The target was the bacterial flagellar protein FlgN.

Target sequence: MIKNLLEKKLALLEELKGQLQEQAKAVDEDDEPLLSRILDAKEKVIESLIKDDRELDKQVAALDEKNRVAIANRLQEIGIQIEKETEKIAEMENDCEKKLMNERFDLFEKMKSLKNGRTLLKGYGSSPRIKPKFKGSI

Starting binder sequence: MLTREEIDAIYEDARRRIERMEKYSEEASEMLDELYEIYQEGIIPPEEALSLFRKIAAYYALLGSNSPEYREKLRRILRLR

Predicted structure:
Amino acid sequence: MIKNLLEKKLALLEELKGQLQEQAKAVDEDDEPLLSRILDAKEKVIESLIKDDRELDKQVAALDEKNRVAIANRLQEIGIQIEKETEKIAEMENDCEKKLMNERFDLFEKMKSLKNGRTLLKGYGSSPRIKPKFKGSI
Amino acid sequence: MLTREEIDAIYEDARRRIERMEKYSEEASEMLDELYEIYQEGIIPPEEALSLFRKIAAYYALLGSNSPEYREKLRRILRLR
Repeated sequence: MIKNLLEKKLALLEELKGQLQEQAKAVDEDDEPLLSRILDAKEKVIESLIKDDRELDKQVAALDEKNRVAIANRLQEIGIQIEKETEKIAEMENDCEKKLMNERFDLFEKMKSLKNGRTLLKGYGSSPRIKPKFKGSI
Repeated sequence: MLTREEIDAIYEDARRRIERMEKYSEEASEMLDELYEIYQEGIIPPEEALSLFRKIAAYYALLGSNSPEYREKLRRILRLR
């Protein structure tokens, strides 16, 4: 029934919103194990949203235009709630993306540092800290 | 002290997670593979390698889940029209 699918969608969106709040905190705290758990939980919610959406599309597609308009009018309140949660989630995802792009930059800088150290070691074959100062006594 | 097998398992798990992403998959895979080579050469401690493997996997998976394509799909799914 379309109403039940919309109610389930709203509940899943509220869960996703909570996960995005936890995600932002975990990024700020650099809590890698928590981020891994949030990713797993987030995947399950997204899979459920996709499944719910497929069933909604199927049931809505079975309605003619007159009945689509009628059901949209009857379920207007839950539709408004879903739109509000969607807008909040979009805002939170945008904020998270900005934060994650900063973390991506830091990862690139870290990898560059490691590659420079690797190249230096391969180029000289031994520790660069061994300097000519001690060379003559060996 | 982590064993070679434990670190290899963590690398493989990170690789699997990244391969499912719609965006950033190639970039993240290259970074993971390069880090694995650096780890095998003994340039960094196992604990640092583990932290970086997890960080790359987590942050790139989060970036992939926030992609414009995913957000547009979610917005369409949530409309009543």

All structures and binding effects described here were computed, and none has been tested by experiment.

Introducing R20E, E37K and I38E into the starting binder sharply lowered its predicted affinity. Binder E37 had formed a salt bridge with target R118, and I38 had rested against target L114; neither replacement kept a steady contact, and position 20 had none either way. Losing both a charge pair and a hydrophobic contact plausibly explained the drop.

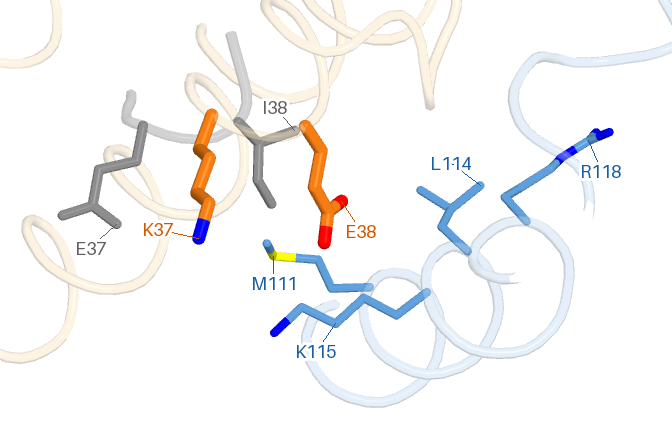
I38E and E37K near target M111, L114, K115 and R118, with old side chains gray, new ones orange and target residues blue. Here and below, any dashes link polar atoms that lie close in one sampled model; the description keeps to bonds found in a majority of the models.

With I43V and N66Y, the next candidate's engagement with the target likely intensified. In the binder's loops, V43 kept the isoleucine's contacts with target R118 and L121. N66 had only grazed the target, whereas Y66 lay against its E93, C96, E97 and L100 and hydrogen-bonded to Q23 and E93. Tyrosine's broad ring and polar tip seemed suited to this mixed surface. The candidate became the running best.

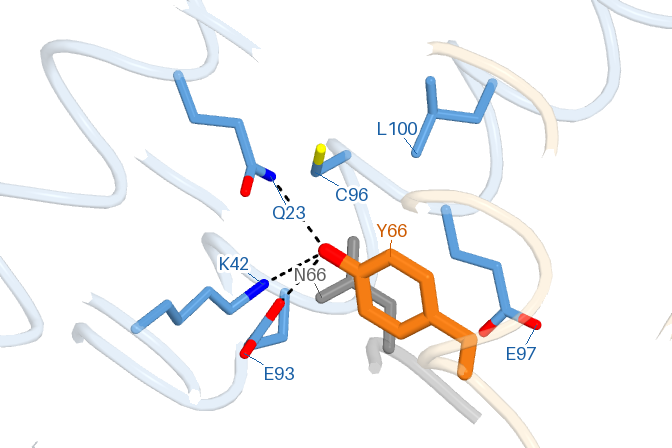
N66Y beside target Q23, K42, E93, C96, E97 and L100.

Set against the running best, the E41W, L63V and R71A variant was predicted to bind far more weakly. Binder position 41 gave up salt bridges to target R118 and K122, although tryptophan touched R118 and P128. The shorter V63 reached target L100 but no longer M101 or R104, and A71 lost arginine's bonds to target N94 and E97. The binder also shifted on the target.

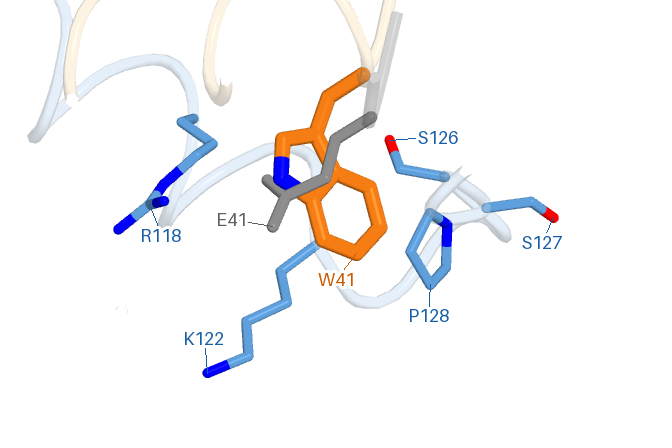
E41W near target R118, K122, S126, S127 and P128.

Introducing I44V and R79Y left predicted affinity about the same. Valine preserved the binder loop's contact with target L114. Binder R79 had only brushed target K9, and tyrosine found no steady partner, so little was apparently at stake. The running best stayed unchanged.

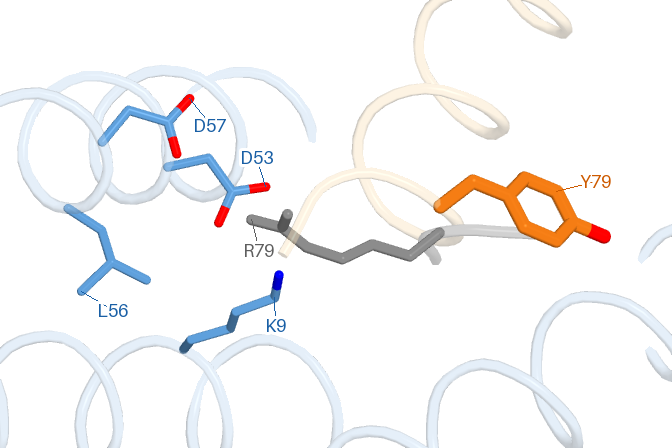
R79Y near target K9, D53, L56 and D57.

With Q40R and A58V, engagement likely strengthened. Binder position 40 made no steady contact before or after. In the binder's third helix, A58 had touched target E32, while V58 met target L35 and S36. A larger nonpolar side chain may have filled this space better, though it was not tested alone. Both substitutions were carried forward.

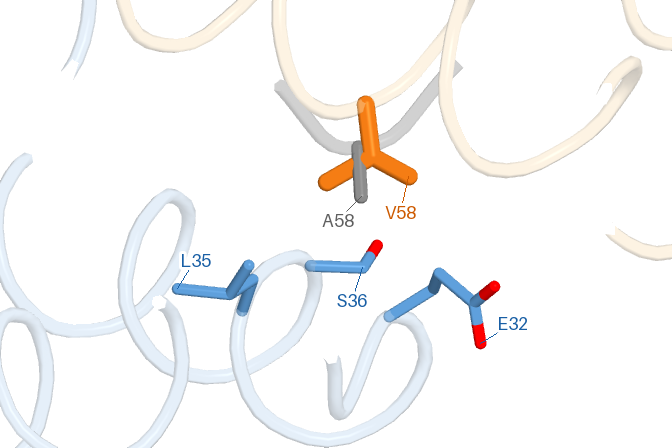
A58V beside target E32, L35 and S36.

The E34D, E48S and Y66W candidate was computed to be inferior to the running best. Binder D34 kept the salt bridge to target K115 but no longer reached M111, and S48 lost the bridge to target K110. W66 still lay against target E93 and E97 but, lacking tyrosine's hydroxyl, lost the hydrogen bonds to Q23, K42 and E93. Any of these losses could have mattered.

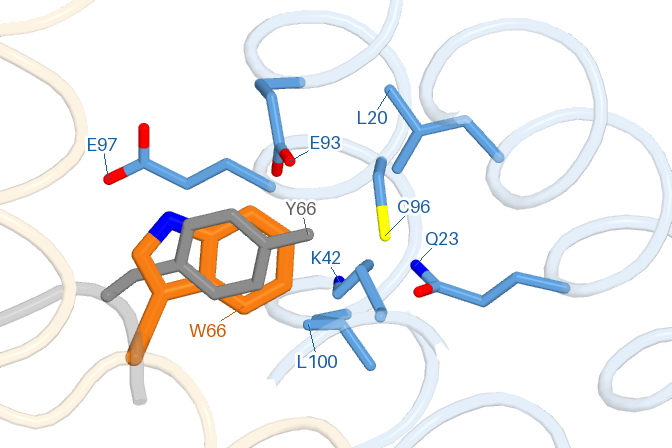
Y66W among target L20, Q23, K42, E93, C96, E97 and L100.

Introducing I38F, I44V and R71K raised predicted affinity. In the binder's second helix, I38 had touched target L114, while F38 spread across M111, L114, K115 and R118. Long lysine and arginine side chains offer nonpolar stems on which a ring can lie. V44 again held target L114, and K71 kept the salt bridge to target E97 while losing the hydrogen bond to N94. Phenylalanine seemed the likeliest contributor, and this candidate became the running best.

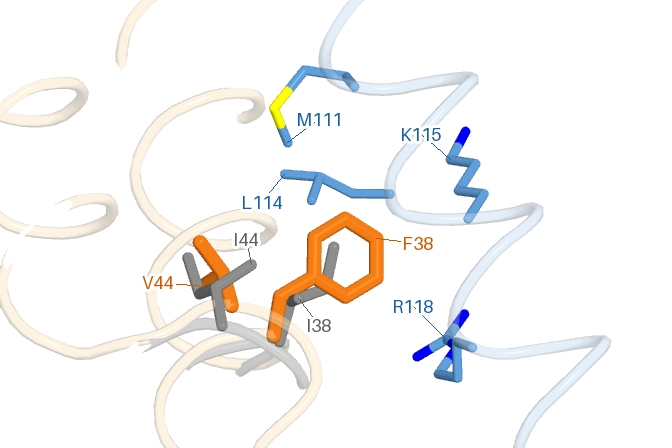
I38F and I44V near target M111, L114, K115 and R118, with the old binder overlaid on the new pose.

With K73R and I77V in the binder's fourth helix, engagement likely faded. R73 retained target I50 but lost lysine's contact with I46 and its salt bridge to E47. I77 had nestled against target I46, L49 and I50, whereas V77 merely skimmed K9. Reduced coverage of this hydrophobic patch probably contributed.

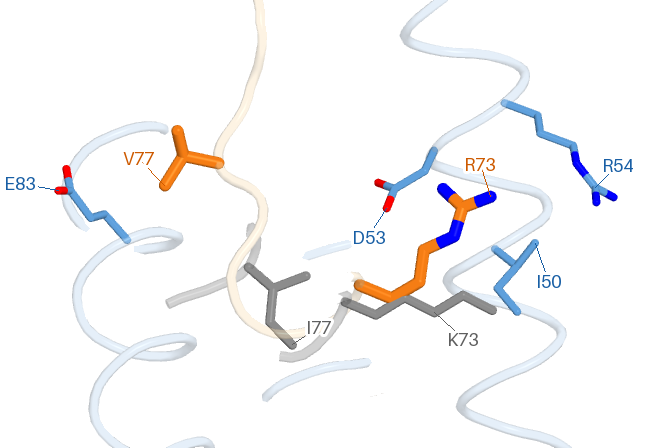
I77V and K73R near target I50, D53, R54 and E83, with the old binder overlaid on the new pose.

Compared with the running best, the R17K and L52W variant had inferior predicted binding. Binder K17 preserved the salt bridge to target E32, and W52 added target L107 to leucine's contact with K110. The contacts did not explain the decline.

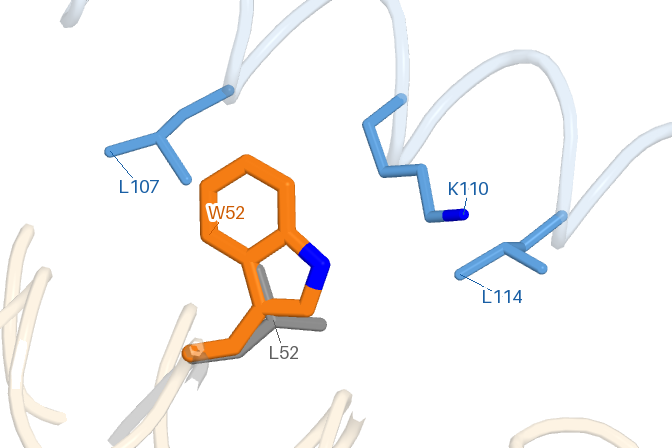
L52W beside target L107, K110 and L114.

Introducing Y60F, Y70A and I77V lowered predicted affinity. Binder F60 still leaned on target R104. Y70 had hydrogen-bonded to target K42 and E93 and touched I46, and alanine kept none of this. V77 held target L49 and I50 and made a backbone hydrogen bond to K9, but lost I46. Shrinking these fourth-helix side chains was the more plausible cause.

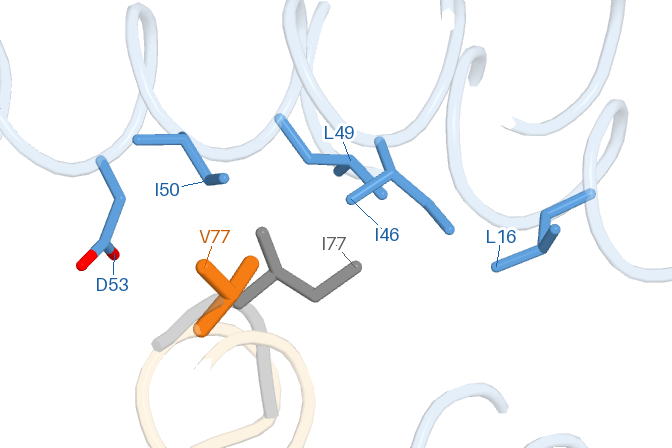
I77V near target L16, I46, L49, I50 and D53.

With M31F, E34K and R76E, engagement likely weakened. Binder F31 retained target F108 and M111 but lost the flexible methionine's contact with L107. K34 replaced a salt bridge to target K115 with a like-charge pairing. E76 removed such a pairing with target R54 but hardly met the surface, apparently offering too little in return.

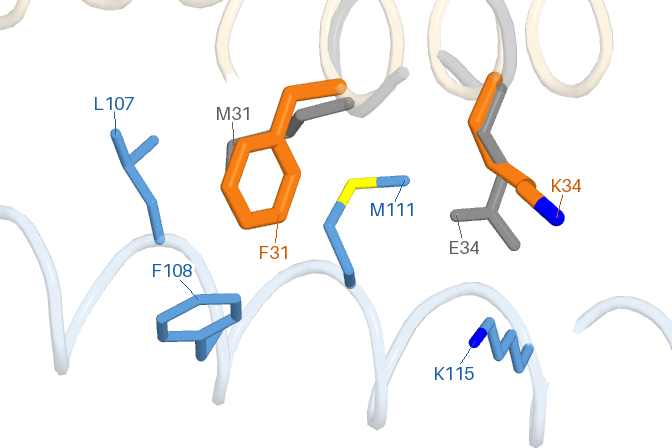
M31F and E34K near target L107, F108, M111 and K115.

The E48M and V58D candidate was predicted to fall far below the running best. Uncharged M48 lost the binder's salt bridge to target K110. In the running best, V58 sat against target V27, D30, D31 and E32; aspartate touched E32 and L35, placing a negative charge beside an acidic stretch that probably repelled it.

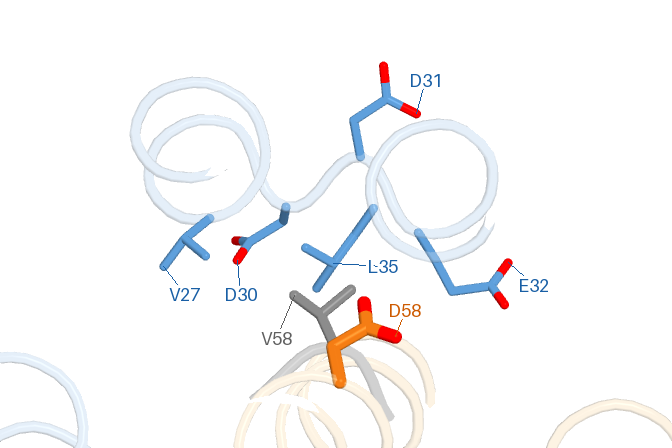
V58D beside target V27, D30, D31, E32 and L35.

Introducing L63D and I77F greatly lowered predicted affinity and moved the binder on the target. Binder D63 lost leucine's contacts with target L100, M101 and R104, while F77 traded target I46 and I50 for L13, keeping L49. Together with the earlier L63V candidate, this suggested that position 63 needed leucine's nonpolar reach, although neither candidate isolated it.

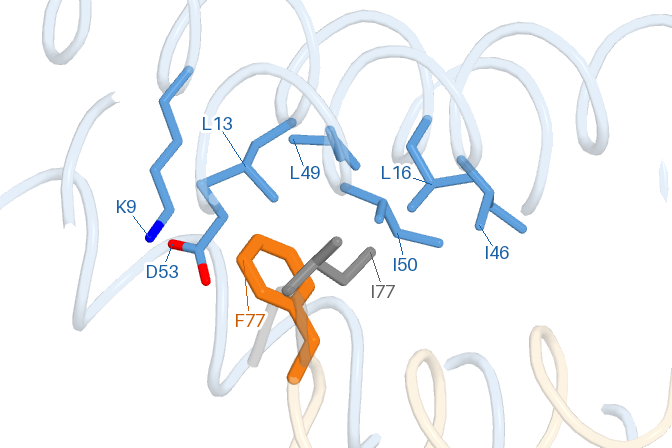
I77F among target K9, L13, L16, I46, L49, I50 and D53.

With V44A and L52R, engagement likely fell steeply. Binder A44 still touched target L114, but R52 only grazed target L107 and K110, where leucine had lain against K110. A positive charge near that lysine may have been unwelcome, though the contacts alone did not account for so large a drop.

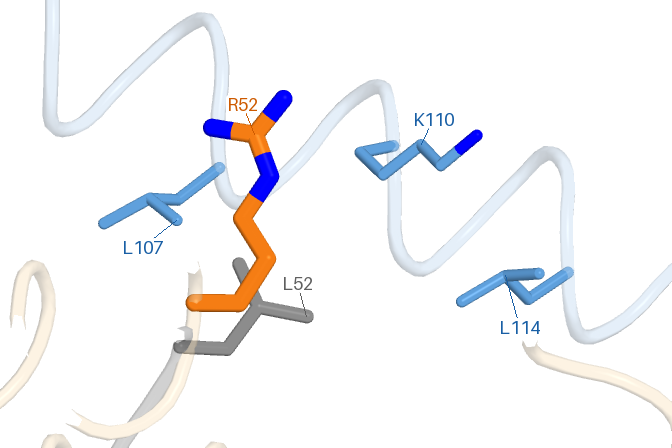
L52R beside target L107, K110 and L114.

Against the running best, predicted binding of the Y24W, E27D and F38E variant was far inferior. Binder W24 lost tyrosine's contact with target R104, and the shorter D27 lost both its bridge to R104 and its contact with F108. E38 gained a salt bridge to target R118 but abandoned M111, L114 and K115. As with I38E, glutamate seemed a poor substitute for a hydrophobic side chain here.

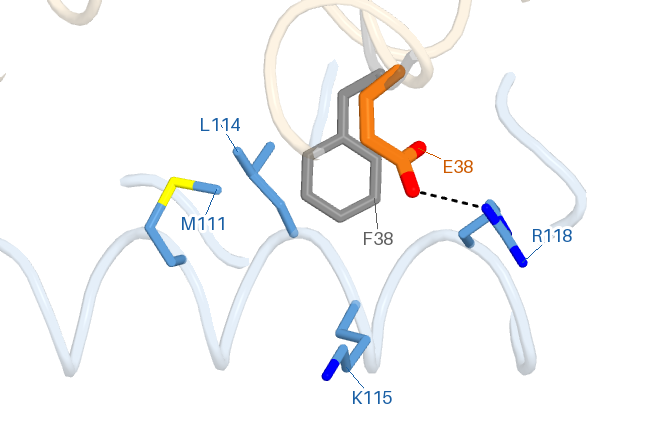
F38E beside target M111, L114, K115 and R118.

Introducing Y59D and L62Y into the binder's third helix lowered predicted affinity. D59 lost tyrosine's contact with target V27 and brought a like charge close to target E103. Y62 kept leucine's contacts with target Q23, L35, C96 and L100, added V27 and hydrogen-bonded to Q23. The charge conflict at position 59 may have outweighed those gains.

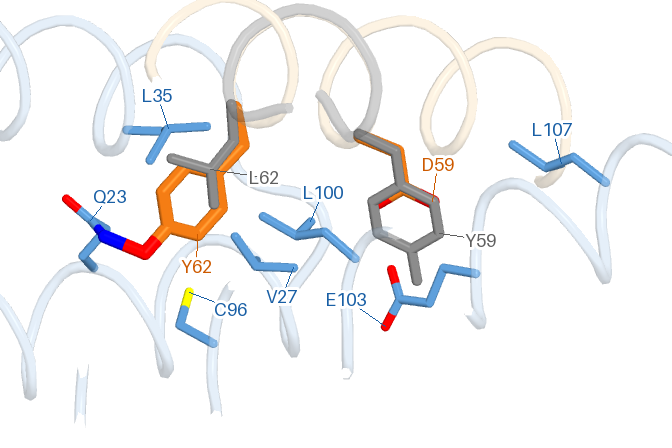
L62Y and Y59D near target Q23, V27, L35, C96, L100, E103 and L107.

The best design overall carried I38F, Q40R, I43V, I44V, A58V, N66Y and R71K. It was predicted to bind far better than the starting binder, with a confidently modeled interface.

Final binder sequence: MLTREEIDAIYEDARRRIERMEKYSEEASEMLDELYEFYREGVVPPEEALSLFRKIAVYYALLGSYSPEYKEKLRRILRLR

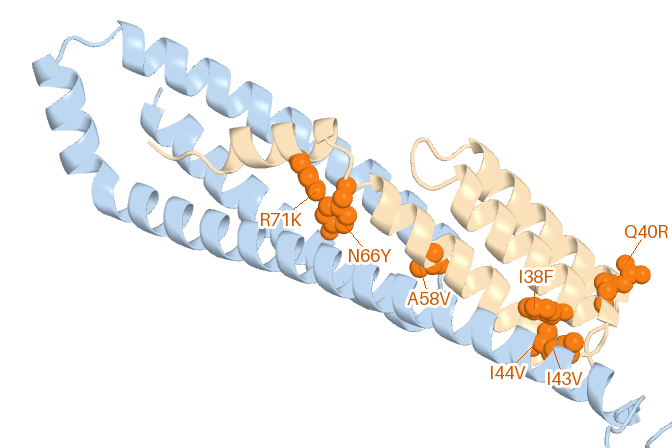
The final complex, with the target pale blue, the binder pale orange and side chains that differ from the start shown as orange spheres.

The predictions favored a binder that covered FlgN's exposed nonpolar patches and matched the charges around them, though substitutions came in groups, so individual preferences remained inferences. Nonpolar binder side chains carried much of the interface: M31 and F38 around target M111, L52 against target K110, V58 by target V27, L62 and L63 around target L100, and I77 on target I46, L49 and I50. Tyrosines suited mixed surfaces, with binder Y59 spanning target V27, E103 and L107, and Y66 and Y70 hydrogen-bonding to target E93. Binder glutamates 27, 34, 41 and 48 paired with target R104, K115, R118 and K110, respectively, while binder K71 and K73 met target E97 and E47.

The predictions disfavored acidic residues at binder positions 38, 58, 59 and 63, positive charges at 34 and 52, and shorter side chains at 27, 63, 70 and 77. Extra bulk was no guarantee either, since every candidate that introduced a tryptophan was predicted to bind more weakly.